# Mutating a minibinder against a Paenibacillus FeS cluster biogenesis protein

The starting design was a 70-residue minibinder with two helices and an N-terminal loop. Its target was an FeS cluster biogenesis domain-containing protein from Paenibacillus. All structures and binding effects described here were computed, not measured.

Target sequence: MFITFSASAARKLEPYLADGSAKLKLLHDTDRGCGMSGVPTLRLIGEPTGNDRQASGDPFTFYYEPWQEVFYEDNLRVDYNETEGSFSLRGDSQIYTSHLRFIDRVM

Starting binder: EEFFANMTEEEMEEEFERRMRKHKRLMEEELRENPGGEAAREIREMHREAELEFRHQFRRHLAYKRRLAQ

Co-folded model of the target and the binder:
């Protein structure tokens, strides 16, 4: 799995990631899902756990849980709409959400 | 959210099967790395729950696409 971050997304995320104390994670969050479905979520973590796998991205590496990979295409794009103040997630053949949740609280 | 918007039914079936094969392969890799009984049970359960949810999403999208074709 690989994520390309747009220039606007990279600028928005860089301050959070600059000193290396926080890591980026993509997850399928069932805590907030409606009707048994999870919600795509981008979040900050402190240290990966044993369930987290590292993946390559441009410009950032990120983490995900292997069992959640089925919900995503292999190549993803994260963009940031500066006018709306929201991230989005899409793939080559699929738009996942135009309002990608971002949790900036490190856990 | 617009799953599979630019795909034919045949392309959707192929993508579904591809992701299911990858899902199984990833589970097998995790089981090899975590052979303990409790860890293995949790890995299998997480993968089963994810499989069921993805199958449900796929069926909903396939049904929607078929209704649009009517």
């Amino acid at each position: 799995m690989f994520i390309t971050f747009s220039a606007s997304a990279a600028r928005k995320l860089e301050p959070y990631l600059a000193d290396g104390s926080a890591k980026l994670k993509l997850l399928h969050d069932t805590d907030r899902g409606c009707g048994m479905s999870g919600v795509p979520t981008l979040r900050l973590i402190g240290e990966p756990t044993g369930n987290d796998r590292q993946a390559s991205g441009d410009p950032f590496t990120f983490y995900y849980e292997p069992w959640q990979e089925v919900f995503y295409e292999d190549n993803l794009r994260v963009d940031y709409n500066e006018t709306e103040g929201s991230f989005s997630l899409r793939g080559d053949s699929q738009i996942y959400t135009s309002h990608l949740r971002f949790i900036d609280r490190v856990m | 959210e617009e799953f599979f918007a630019n795909m034919t039914e045949e392309e959707m079936e192929e993508e579904f099967e591809r992701r299911m094969r990858k899902h199984k392969r990833l589970m097998e890799e995790e089981l090899r790395e975590n052979p303990g009984g409790e860890a293995a049970r949790e890995i299998r359960e997480m993968h089963r729950e994810a499989e069921l949810e993805f199958r449900h999403q796929f069926r909903r999208h396939l049904a929607y696409k078929r209704r649009l074709a009517q």

Both binder helices lay against a short target helix that presented W67, V70 and F71. The first used H23 for packing and R18, R19 and K22 for polar contacts, including salt bridges to the target's acidic E69 and D74. The second covered the hydrophobic patch with M46, H47, A50 and F54. In the binder's loop, F3 and M7 rested on a target loop around S93 to Y96.

Each step mutated the current lead, meaning the best design so far.

## Step 1: A50M

The binder's A50, in the second helix, sat against target W67 and F71. Set against the starting design, the A50M variant was predicted to be a far weaker binder and was dropped. No reliable bound arrangement emerged, probably because the two rings left little room for a long side chain.

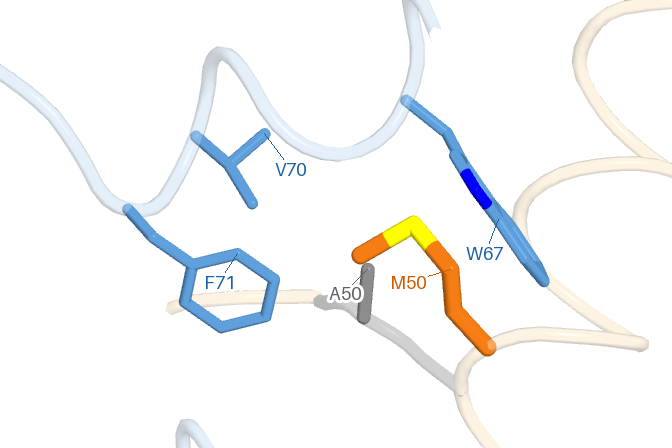
A50M beside target W67, V70 and F71, with the old side chain in gray, the new one in orange and target residues in blue. Dashes in these pictures mark polar contacts in a single prediction; the description keeps to bonds found in a majority of the models.

## Step 2: H56A

Farther along that helix, H56 made no lasting contact with the target. The H56A variant's predicted affinity rose above that of the starting design, making it the current lead.

Alanine made no lasting contact either, although binder E33 gained a salt bridge to target R53. Alanine's preference for helices may have helped, but the local contacts offered no explanation.

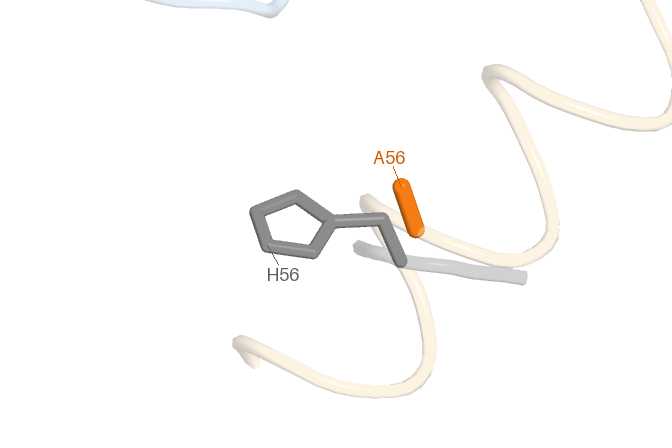
H56A, with no target residue near enough to draw.

## Step 3: K22N

In the binder's first helix, K22 formed salt bridges with target E69 and D74. For predicted binding, K22N was a large setback from the current lead. The variant could not be placed with confidence, and short, neutral asparagine presumably could not stand in for a long, positive side chain between two acids.

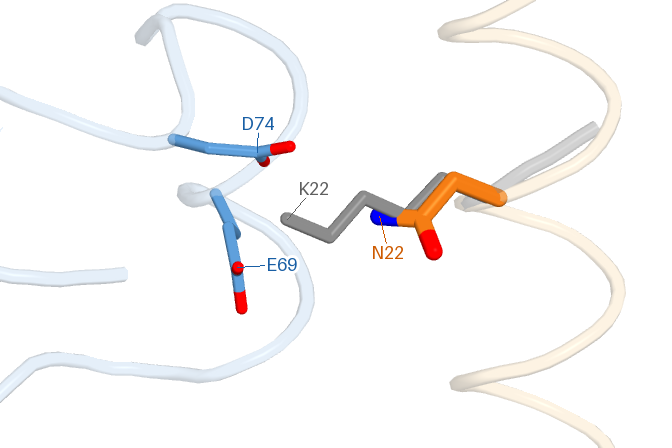
K22N laid onto the earlier pose, near target E69 and D74.

## Step 4: R60T

R60, in the binder's second helix, only grazed target S37. The R60T variant was modelled as roughly equivalent to the current lead in binding and was not kept.

Threonine had no steady partner, while binder R19 and Q57 picked up contacts with target Y72 and F71, respectively. The arginine at this edge apparently contributed little.

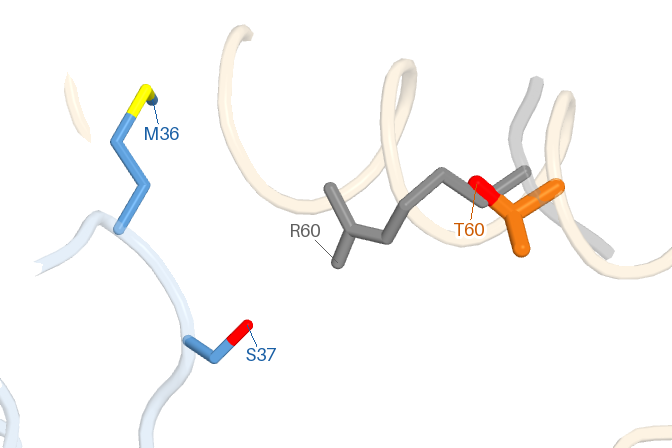
R60T near target M36 and S37.

## Step 5: E1I and R19E

The binder's terminal E1 rested on target Y96 and T97. Its R19 lay against target V70 and hydrogen-bonded to Q94 and the backbone of V70 and F71. With E1I and R19E, predicted affinity sank far below the current lead's.

No convincing complex formed. Glutamate cannot donate arginine's hydrogen bonds and would bring negative charge to an acidic area, so R19E was the likelier cause, though neither mutation was tested alone.

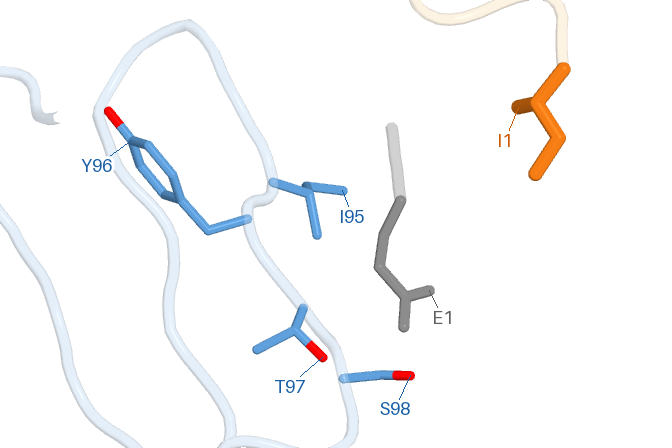
E1I laid onto the earlier pose, near target I95, Y96, T97 and S98.

## Step 6: F4W

In the binder's loop, F4 lightly brushed target S93 and Q94. In terms of computed binding, F4W was a step backward from the current lead.

Tryptophan only skimmed Q94, although binder R19 gained packing with target Y72 and a hydrogen bond to Y96. The larger ring seemingly added bulk without finding a surface to cover.

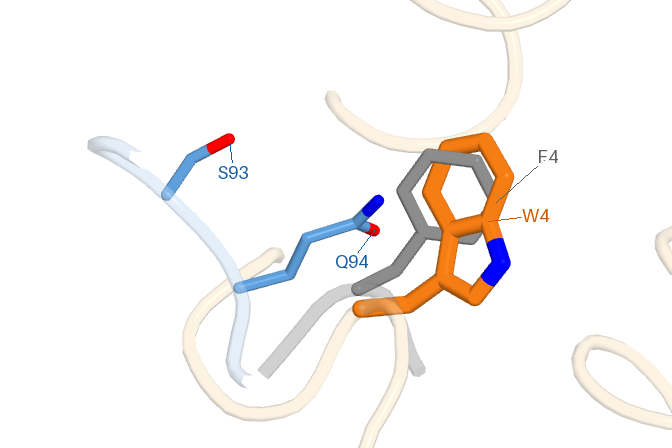
F4W beside target S93 and Q94.

## Step 7: E2N

The binder's E2 shared a backbone hydrogen bond with target I95. Compared with the current lead, the E2N variant was predicted to bind more strongly, and it took over.

Asparagine hydrogen-bonded to target Q94 and leaned on Y96. Binder F3 now made the backbone bond to target I95 and packed against it too. A shorter, neutral amide may have let the two loops fit more closely.

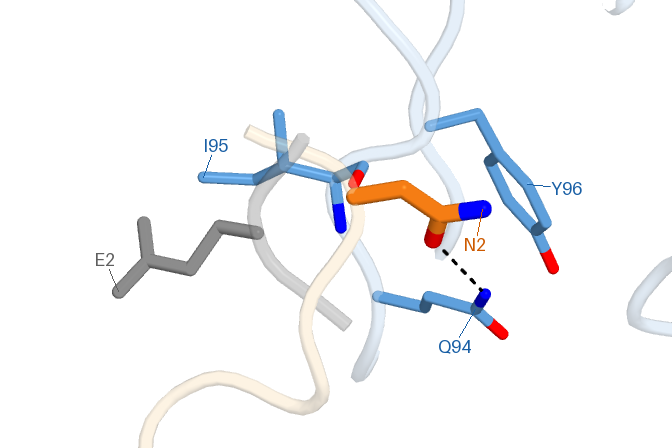
E2N with target Q94, I95 and Y96.

## Step 8: E1Y

In the new lead, binder E1 made only glancing contact with target I95, Y96 and T97. The E1Y variant's computed affinity fell far below that lead's.

Tyrosine settled on target T97 and binder R19 reached target E73, but binder F3 lost its packing against target I95. Accommodating a ring at the tip may have pulled the loop out of position.

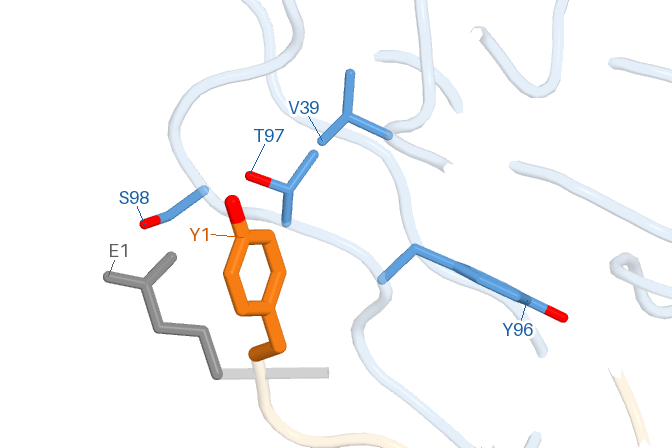
E1Y among target V39, Y96, T97 and S98.

## Step 9: N2F and M46F

Binder N2 engaged target Q94 and Y96, while M46 in the second helix touched target W67. For predicted binding, changing both to phenylalanine was a large loss relative to the current lead.

The variant had no dependable placement. Losing the amide's hydrogen bond or crowding W67 could each have been responsible.

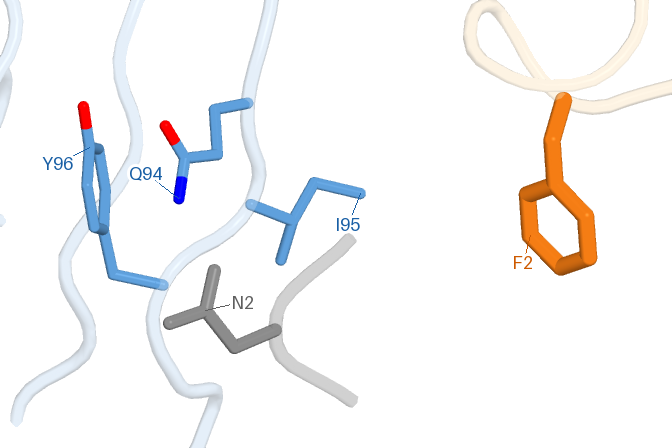
N2F laid onto the earlier pose, near target Q94, I95 and Y96.

## Step 10: R19Q and R60T

Binder R19 retained its hydrogen bonds and lay against target V70 and Y72, while binder R60 now hydrogen-bonded to target S37. The variant with R19Q and R60T was modelled as a far weaker binder than the current lead.

Its position on the target was uncertain. R60T had been about neutral in an earlier lead, which pointed toward glutamine's shorter reach and missing charge, although R60 now had a bond to lose as well.

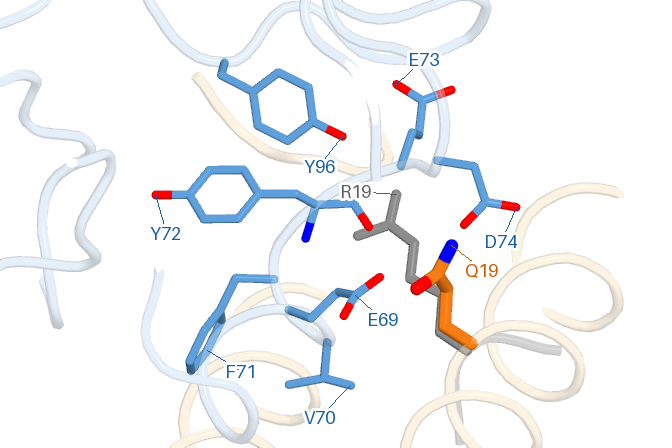
R19Q laid onto the earlier pose, near target E69 through D74 and Y96.

## Step 11: F54M

F54, in the binder's second helix, covered target V70 and F71. The F54M variant's expected affinity dropped far below the current lead's. No trustworthy pose was found, suggesting that this patch needed the broad, rigid ring more than it needed hydrophobicity alone.

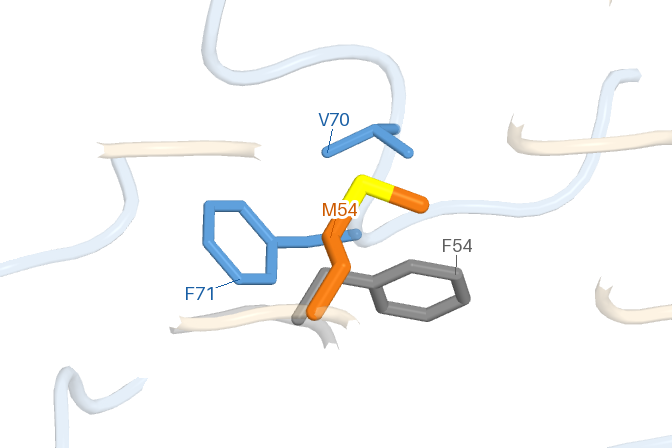
F54M laid onto the earlier pose, beside target V70 and F71.

## Step 12: A5H

The binder's loop residue A5 made a backbone hydrogen bond with target S93. In terms of predicted binding, A5H improved on the current lead and was carried forward.

Histidine kept that bond and added packing against target I95, a plausible source of the gain. Elsewhere, binder R19 came against target E73, and binder R60 lost its bond to target S37.

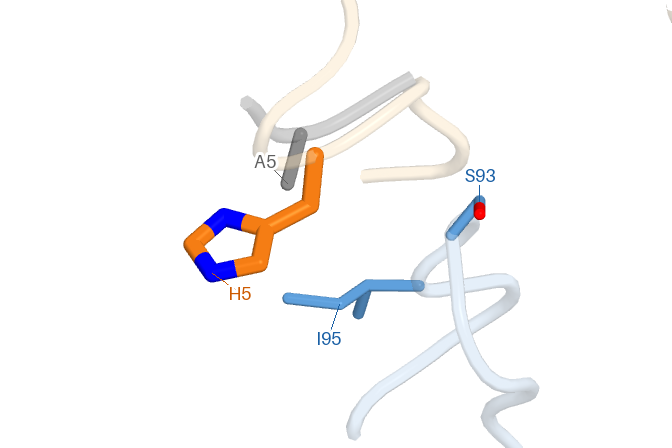
A5H beside target S93 and I95.

## Step 13: N2Q and F4V

Binder N2 hydrogen-bonded to target Q94 and met Y96 through both packing and a backbone bond, while binder F4 now rested on Q94. With N2Q and F4V, the design was predicted to bind more weakly than the current lead.

Glutamine kept only the Y96 packing, and valine had no steady contact. Binder H5 also traded its backbone bond with target S93 for a bond to the backbone of I95. Either mutation could have loosened the loop.

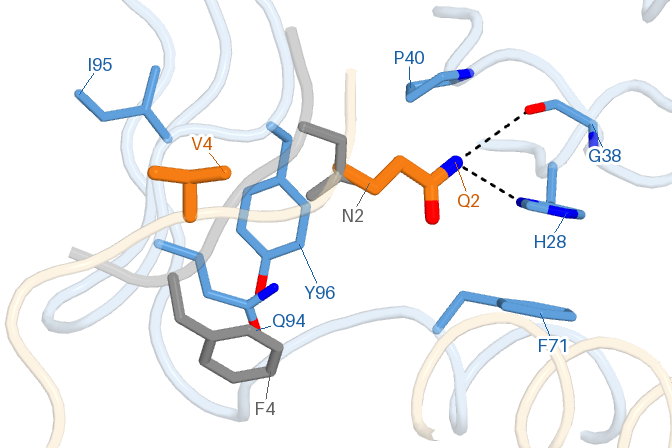
N2Q and F4V, with target residues including F71, Q94, I95 and Y96.

## Step 14: R19H

Binder R19 now lay along target V70, Y72 and E73, still bonding to Q94 and the backbone of V70 and F71. The R19H variant's modelled affinity sank far below the current lead's.

No clear binding mode remained, and this time position 19 had changed alone. Like glutamate and glutamine, histidine probably lacked arginine's combination of reach, positive charge and hydrogen-bond donors.

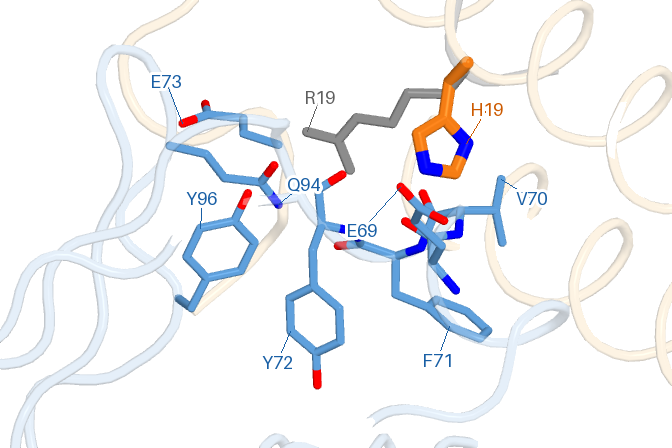
R19H laid onto the earlier pose, near target E69 through E73, Q94 and Y96.

## Step 15: F4Y and H5V

Binder F4 touched target Q94, and binder H5 contacted target I95 while bonding to the S93 backbone. For computed binding, F4Y with H5V was an improvement, and this variant became the current lead.

Tyrosine stayed on Q94. Valine preserved the backbone bond and packed against both S93 and I95. Its branched shape may have suited an extended loop, but the gain could not be assigned to either mutation alone.

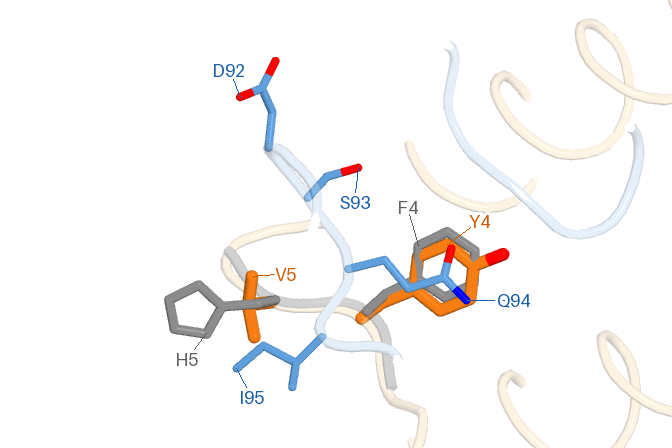
H5V and F4Y beside target D92, S93, Q94 and I95.

## Step 16: Y4N

The binder's new Y4 lay against target Q94. Set against the current lead, the Y4N variant was predicted to be a far weaker binder.

Asparagine moved onto target S93, making a backbone bond there, and binder E1 paired with the backbone of target I95 and Y96. Binder N2 lost its contacts, F3 lost its backbone bond, and E15 came near the target's like-charged E73. Without the ring, the loop appeared to slip out of register.

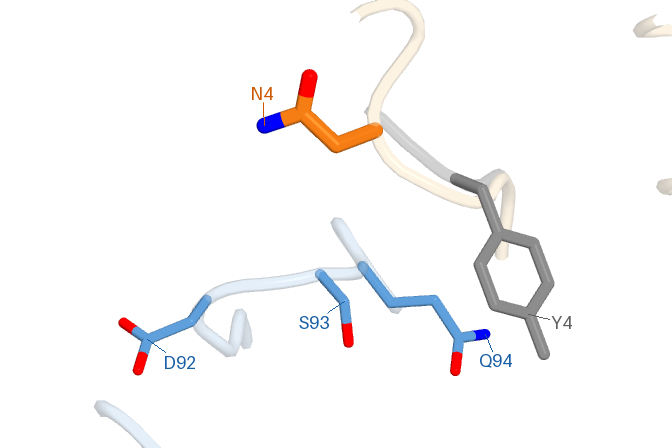
Y4N near target D92, S93 and Q94.

## Step 17: V5S and L26Q

Binder V5 nestled against target S93 and I95, and L26 in the first helix touched target E69. With V5S and L26Q, predicted affinity stayed about level with the current lead's, so the pair was not kept.

Serine held the backbone bond to S93 but lost the packing. Glutamine stayed against E69 and added a hydrogen bond to it, while binder N2 gained a backbone bond with target Y96. The gains and losses may have cancelled.

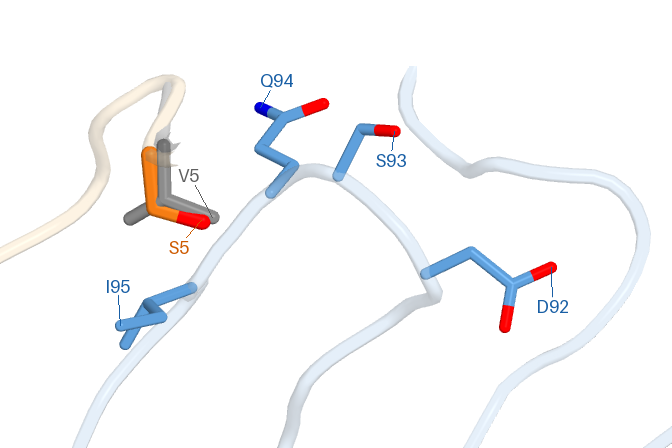
V5S beside target D92, S93, Q94 and I95.

## The final design: E2N, F4Y, A5V and H56A

The best design came from step 15. It was predicted to bind far better than the start, with a confidently modelled interface.

Final binder: ENFYVNMTEEEMEEEFERRMRKHKRLMEEELRENPGGEAAREIREMHREAELEFRAQFRRHLAYKRRLAQ

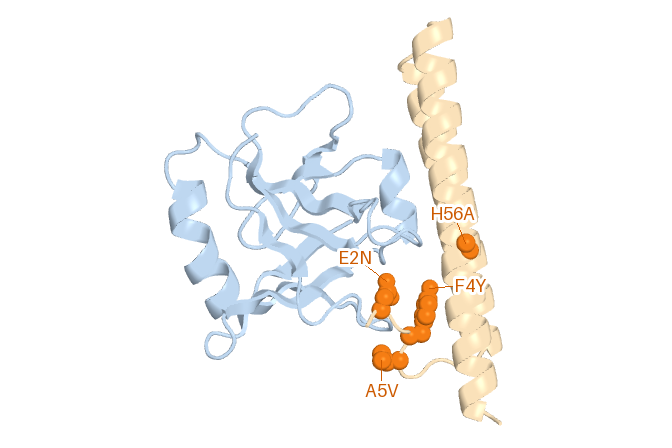
The final complex, with the target in pale blue, the binder in pale orange and side chains that differ from the start as orange spheres.

## What this target wants from a binder

The predictions favored long, positive side chains on the binder's first helix: arginine at 19 for the backbone of target V70 and F71, and lysine at 22 for target E69 and D74. Over the target's W67, V70 and F71 patch, they favored a small alanine at binder position 50 and an aromatic phenylalanine at 54. Away from the contact surface, alanine was preferred to histidine at 56.

Most of the predicted gains came from the binder's loop, which paired its backbone with target S93 and I95. The favored combination was asparagine at 2, a single aromatic ring at 4, and a side chain at 5, such as valine, that reached target I95.

The models argued against replacing binder R19, neutralizing K22, enlarging A50 or removing the ring of F54. In the loop, they disfavored tyrosine at 1 and either tryptophan or asparagine at 4. Each of those loop variants made new contacts somewhere, yet was predicted to bind more weakly, so an added contact was worth judging alongside the fit of the whole loop.